Scientist: Our target is a bacterial protein with a DksA/TraR C4-type zinc finger domain, and the starting design is a 74-residue minibinder.

Target sequence: MMTAEEKSVIRKRVRHEIQTLRESIETLTDLISDDEVQSDANDWFTSKENTGKEINKQALVKAKQRLKILNEVLKRIDSPAYGICTVCKKPIPFERMKAMPTATRCLSCG

Starting binder: MTLEEFLRQKRELYDEFIYYVRSQYDYLNYQAEENGDLSPILADDAEEIAFIAYIYYLNYLRRLRRLYKRYKRS

Predicted structure:
Amino acid sequence: MMTAEEKSVIRKRVRHEIQTLRESIETLTDLISDDEVQSDANDWFTSKENTGKEINKQALVKAKQRLKILNEVLKRIDSPAYGICTVCKKPIPFERMKAMPTATRCLSCG
Amino acid sequence: MTLEEFLRQKRELYDEFIYYVRSQYDYLNYQAEENGDLSPILADDAEEIAFIAYIYYLNYLRRLRRLYKRYKRS
């Protein structure tokens, strides 16, 4: 299975991403609020502005969801089951877990 | 802060951003070397990589804005 050192690498990257997400959530919240205050016309320019606002609203939802998932990763990372494919029950390669710490399936089962 | 120090810190912010974005491709490089060709990327992995890159980019822009404000106040 993964070694203690391999889990330490993943834990450090996950903690860094959590901090980055928190800061980006603040930025996304600010971007969404600015768009709402400035909108005053119903034309195709307004539709374009709403598209950018909608993209940032979806990104905010996804960022909050990912933050929750990464915190669950931190709770589970010391478990023997962490890094085991839920379908085939074989270890997921360390390089995949390092790149995708949220992965629950190997590439063959994914 | 001096202009020289501002430019140095600006470079460090960019280098940090690039470091974390590139780390998303470490697995792709591993697969290419292992198989001798490009393996298909799962659609979910591609979406995750793009989203993470956007998140790190927003963080980079936020940090750059804060750095610029400190430079202007010095």

Where is the site?

Colleague: It spans target helices around residues 13 to 28 and 56 to 66, plus helical and loop segments from 95 to 110. The binder faces it with helices 1 and 2. All structures and shifts in binding here are computed predictions, unconfirmed by measurement.

Scientist: The first trial changes the binder from L to I at position 58. Is binding up, down or flat?

Colleague: Up, by prediction. In helix 2, L58 rests against target L28, whereas I58 meets target S24 and T27. Isoleucine branches closer to the backbone, which may suit this stretch of helix, though contacts also shift elsewhere. This becomes the working design.

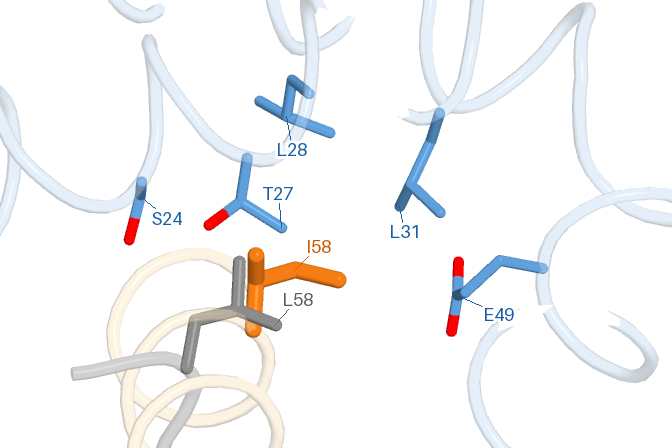
L to I at position 58 near target S24, T27 and L28, with the old side chain gray, the new one orange and target residues blue. Throughout, dashed lines are the polar contacts of just the one model drawn; the description keeps to bonds found in a majority of the models.

Scientist: How do I to V at position 41 and N to D at position 59 alter the interaction?

Colleague: The predicted interaction is diminished, so neither is kept. Both lie in helix 2. V41 still contacts target L107 and G110. D59 stays against target T20 but loses the hydrogen bond to target E23, and binder R62 loses its salt bridge to target E26. A negative charge beside this acidic patch is a plausible cause, but the changes are not separated.

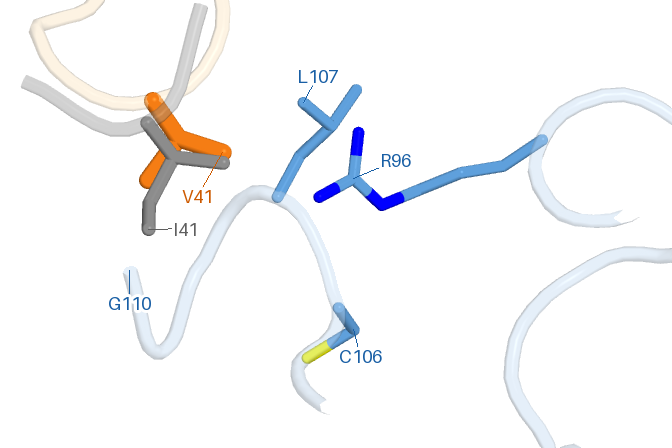
I to V at position 41, near target L107 and G110.

Scientist: Would E to R at position 34 with N to L at position 35 improve the working design?

Colleague: Yes, a predicted improvement, and both carry forward. In helix 1, position 34 has no lasting target contact either way, and L35 loses the faint touch N35 makes with target L107. Elsewhere, binder S23 gains a hydrogen bond to target R13, while binder L42 and Y56 meet target L107 and E17, respectively. The benefit may be indirect, and neither change can take sole credit.

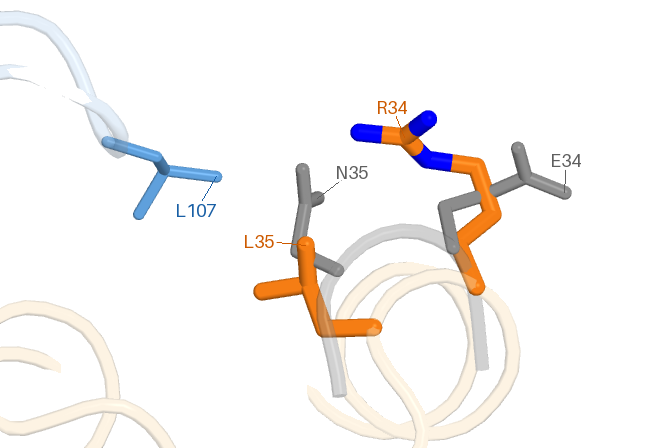
E to R at position 34 and N to L at position 35, with target L107.

Scientist: Does I to F at position 18 hurt or help binding?

Colleague: Neither, by prediction. This helix 1 position makes no stable target contact with either side chain, so the ring presumably has nothing to engage. I18 stays.

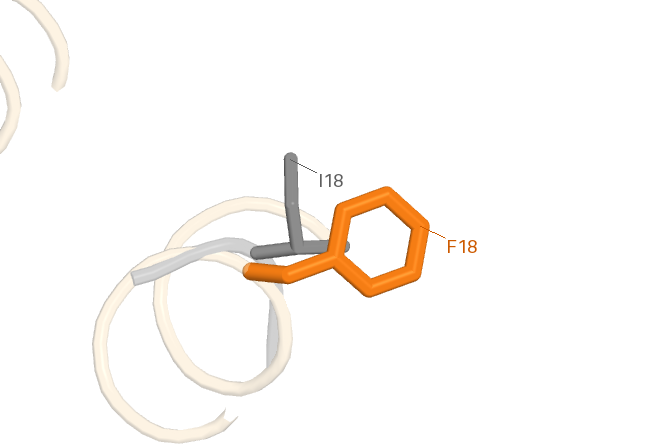
I to F at position 18, with no target residue close enough to draw.

Scientist: Up, down or flat for L to K at position 61 with L to M at position 64?

Colleague: Predicted binding is flat. Neither helix 2 position holds a target contact before or after. Binder R62 stops packing against target E23, apparently at little cost. Both leucines stay.

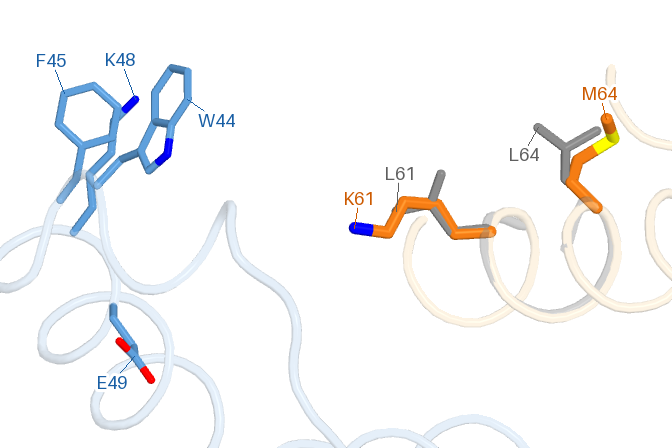
L to K at position 61 and L to M at position 64, with target W44, F45, K48 and E49.

Scientist: What does I to L at position 52 do to the interaction?

Colleague: It leaves the modelled interaction essentially unaltered. In helix 2, leucine keeps isoleucine's contact with target R66 and adds target E17, while binder S23 and I55 lose contacts with target R13 and T20. A side chain of the same size seems tolerated, but I52 stays.

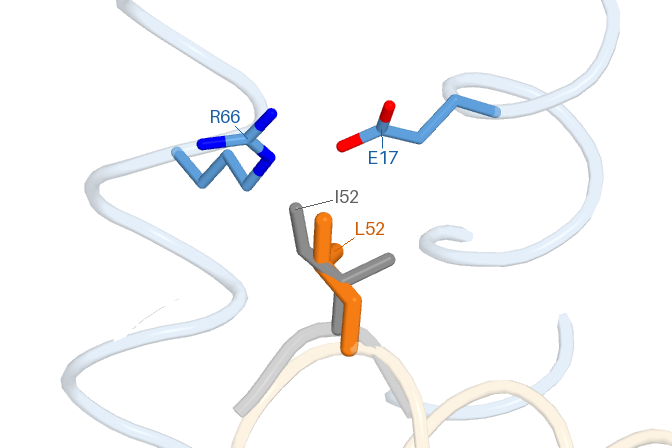
I to L at position 52, beside target E17 and R66.

Scientist: Would L to Q at position 61 give us a better design?

Colleague: No, it is predicted to be a lateral change, and L61 stays. Neither residue engages the target steadily, and binder R62 again loses its packing against target E23. As with lysine, a polar residue here seems to matter little.

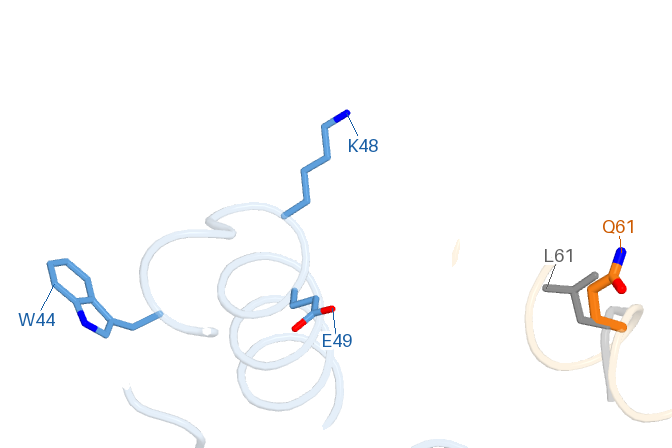
L to Q at position 61, with target W44, K48 and E49.

Scientist: Does Y to R at position 56 hurt or help?

Colleague: It helps predicted binding. In helix 2, tyrosine hydrogen-bonds to target H16 and lies against H16, E17 and T20. Arginine keeps that hydrogen bond and trades the packing for a salt bridge to E17, while binder Y20 gains contact with target R13. Pairing with the acid probably outweighs the lost ring. R56 joins the working design.

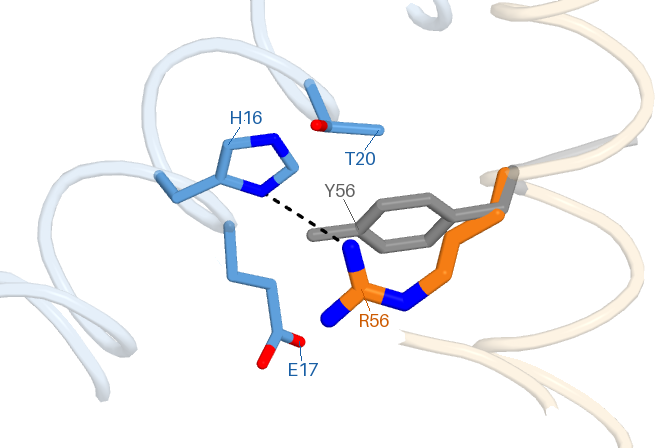
Y to R at position 56, beside target H16, E17 and T20.

Scientist: Which way does binding go with D to A at position 44 and Y to M at position 54?

Colleague: Sharply down in the prediction, so both are dropped. In helix 2, position 44 has no persistent target contact either way. Y54 hydrogen-bonds to target N56 and leans on target A59, whereas methionine only grazes A59. Helix 1 also loses contacts with target R13 and H16. Losing tyrosine's ring and hydroxyl is the likelier cause, though it is not isolated.

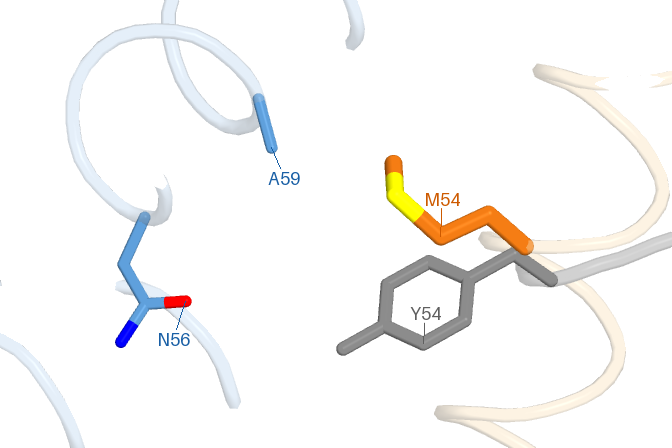
Y to M at position 54, near target N56 and A59.

Scientist: How does I to F at position 52 alter the interaction?

Colleague: The computed interaction is greatly diminished. I52 sits against target E17 and R66, while phenylalanine meets target L21, K62 and R66. Neighboring contacts shift, and binder Y20 and S23 lose their hold around target R13 and H16. Since leucine is tolerated, the ring may be too bulky to preserve the fit. I52 stays.

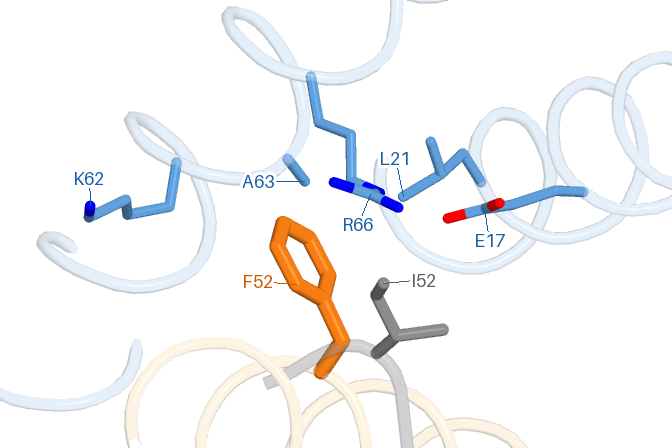
I to F at position 52, among target E17, L21, K62 and R66.

Scientist: Would D to T at position 45 improve on the working design?

Colleague: No, it is a large predicted setback. D45, in helix 2, forms a salt bridge with target R96 and touches target M100. The variant cannot be placed reliably on the target, so its contacts are unknown. Neutral threonine cannot supply that charge pair, which may explain the drop. D45 stays.

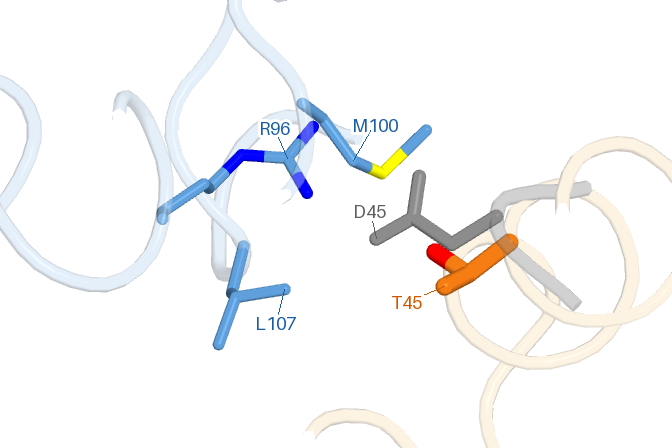
D to T at position 45, with target R96, M100 and L107.

Scientist: Do Y to F at position 27 and D to L at position 45 hurt or help?

Colleague: They hurt predicted binding badly, and neither is kept. Y27, in helix 1, lies across target E95, R96, A99 and M100 and hydrogen-bonds to R96. The changes remove both the hydroxyl and the carboxylate that engage R96, and the variant's placement is too uncertain to give new contacts. Replacing D45 alone is already costly with threonine, so the effect of F27 is unresolved.

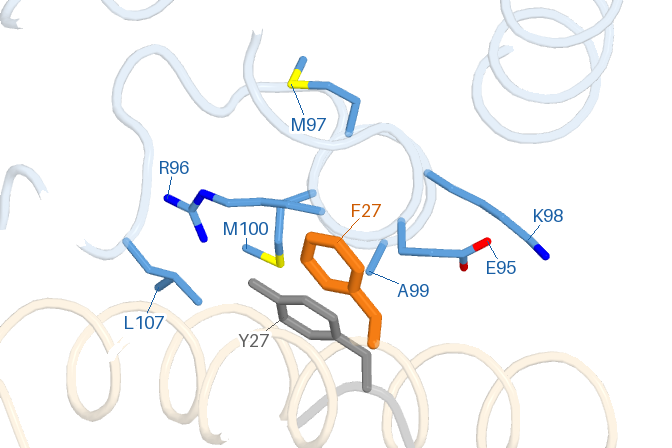
Y to F at position 27, with the variant laid onto the earlier design's pose, near target E95, R96, A99 and M100.

Scientist: Is binding up, down or flat with Q to S at position 24?

Colleague: Flat, as computed. Q24, in helix 1, hydrogen-bonds to the backbone of target A99, while the shorter serine only brushes target R13. Binder I41 loses some packing and R56 its salt bridge. The contacts do not explain why this costs so little. Q24 stays.

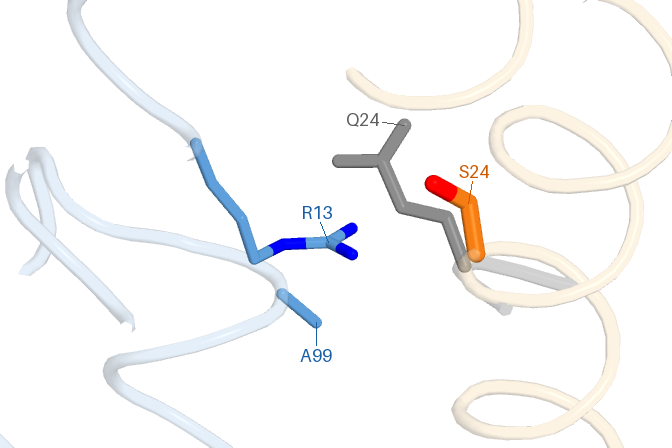
Q to S at position 24, with target R13 and A99.

Scientist: How does L to K at position 35 affect the interaction?

Colleague: The predicted interaction is about unaltered. Leucine only skims target L107 in the working design, while lysine settles against it, perhaps through its long carbon chain. That brings no clear benefit, and L35 stays.

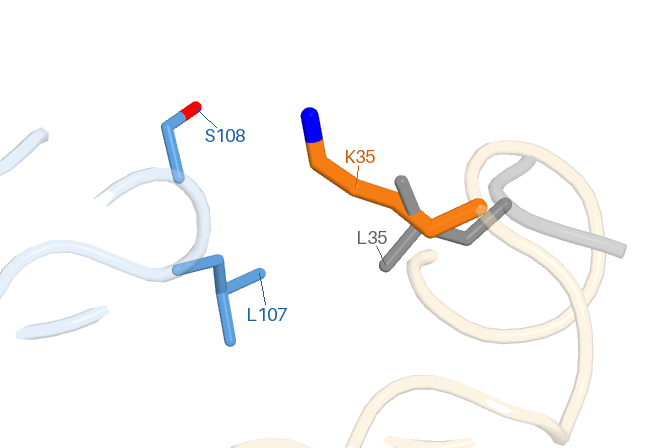
L to K at position 35, near target L107 and S108.

Scientist: Would swapping in I to N at position 55 be an improvement?

Colleague: No, a predicted setback, so binder I55 stays. In helix 2, it nestles against target L21 and S24, with a backbone hydrogen bond to S24. Asparagine touches both and also hydrogen-bonds to S24, but its polar amide probably suits L21 less well. Among other shifts, binder R56 loses its salt bridge to target E17.

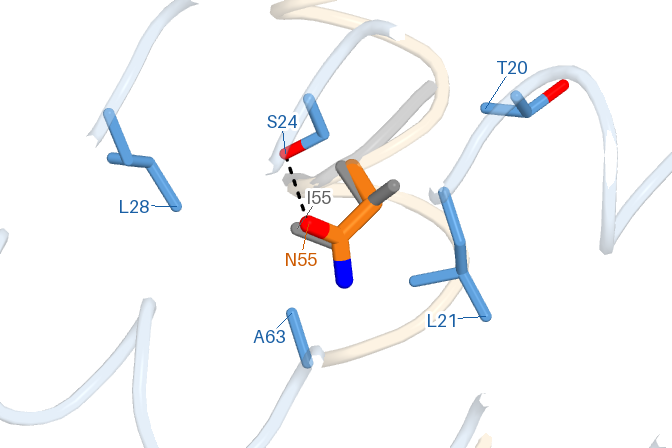
I to N at position 55, among target T20, L21, S24 and L28.

Scientist: Does E to Q at position 48 help or hurt?

Colleague: It hurts greatly, by prediction. E48, in helix 2, has a salt bridge to target R66 and a hydrogen bond to target T102. Glutamine keeps the packing against target R66 and M100, but offers R66 a hydrogen bond in place of the bridge and loses T102. Helix 1 contacts with target R13 and H16 also go. The shapes are so similar that charge is the likely explanation. E48 stays.

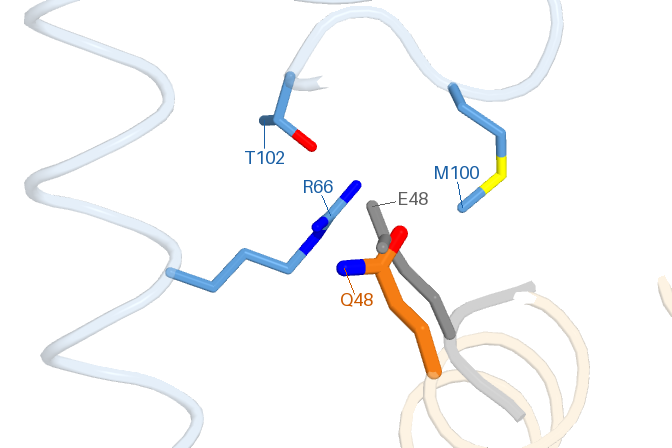
E to Q at position 48, beside target R66, M100 and T102.

Scientist: Up, down or flat for F to W at position 51 with R to M at position 56?

Colleague: Far down in predicted binding, and both are discarded. F51, in helix 2, fits against target A59, K62, A63 and R66, while the larger tryptophan shifts to target I55, Q58, A59 and K62. M56 touches target T20 but gives up arginine's bonds to target H16 and E17. Extra bulk, lost charge or both could be responsible.

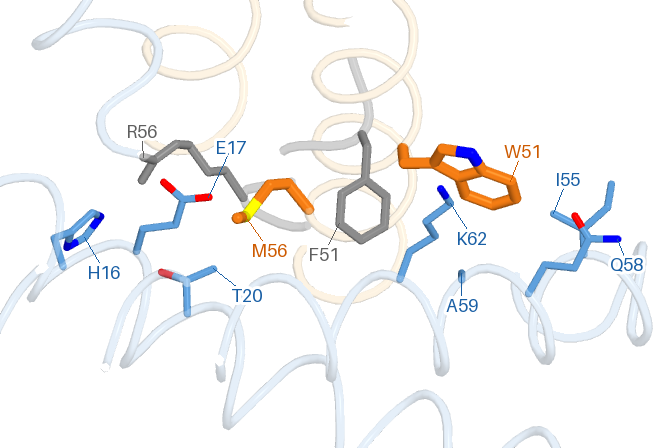
F to W at position 51 and R to M at position 56, with target H16, E17, T20, Q58, A59 and K62.

Scientist: How does R to Q at position 63 alter the interaction?

Colleague: The modelled interaction is diminished. R63, in helix 2, forms a salt bridge with target E23, which glutamine scarcely reaches. Binder R56 also loses its bridge to target E17. This acidic surface seems to favor a long, positive side chain, and R63 stays.

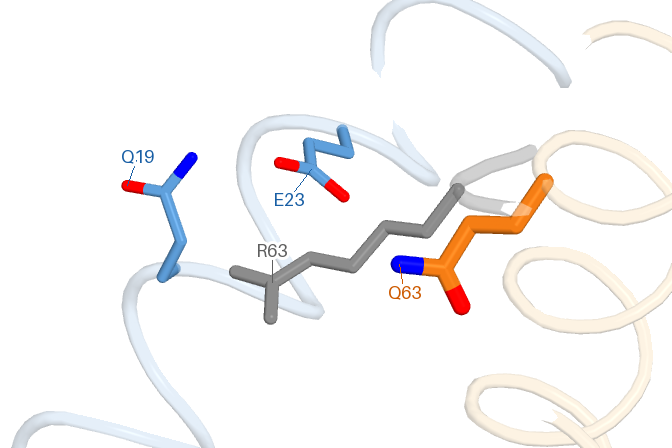
R to Q at position 63, near target Q19 and E23.

Scientist: Which design is best overall?

Colleague: The one combining E to R at position 34, N to L at position 35, Y to R at position 56 and L to I at position 58. It is predicted to bind far better than the start, with a confidently modelled interface.

Final binder: MTLEEFLRQKRELYDEFIYYVRSQYDYLNYQAERLGDLSPILADDAEEIAFIAYIRYINYLRRLRRLYKRYKRS

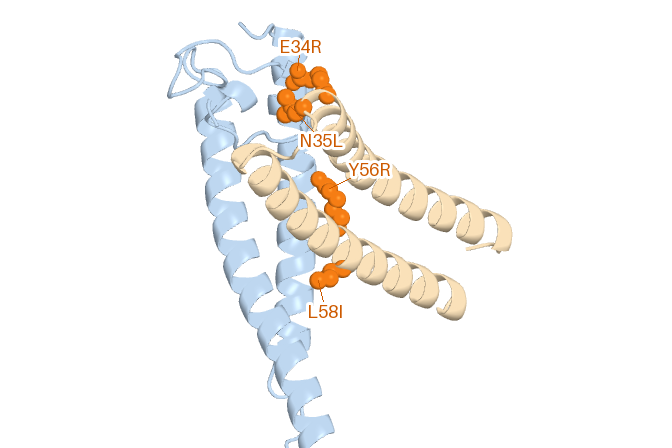
The whole final complex, with the target pale blue, the binder pale orange and side chains that differ from the start as orange spheres.

Scientist: What does this target want from a binder?

Colleague: The predictions favor matched charges along binder helix 2: acids at 45 and 48 for target R96 and R66, and arginines at 56 and 63 for target E17 and E23. Between them, they favor a medium-sized hydrophobic residue at 52 and isoleucines at 55 and 58. Binder Y27, F51 and Y54 supply aromatic packing, and N59 a neutral hydrogen bond. These look worth keeping, though that evidence comes from paired changes.

Binder positions 18, 24, 61 and 64 tolerate the replacements tried. The predictions argue against neutralizing 45, 48 or 63, putting a bulky ring at 52 or a polar amide at 55, and possibly against placing an acid at 59, beside the target's own acids.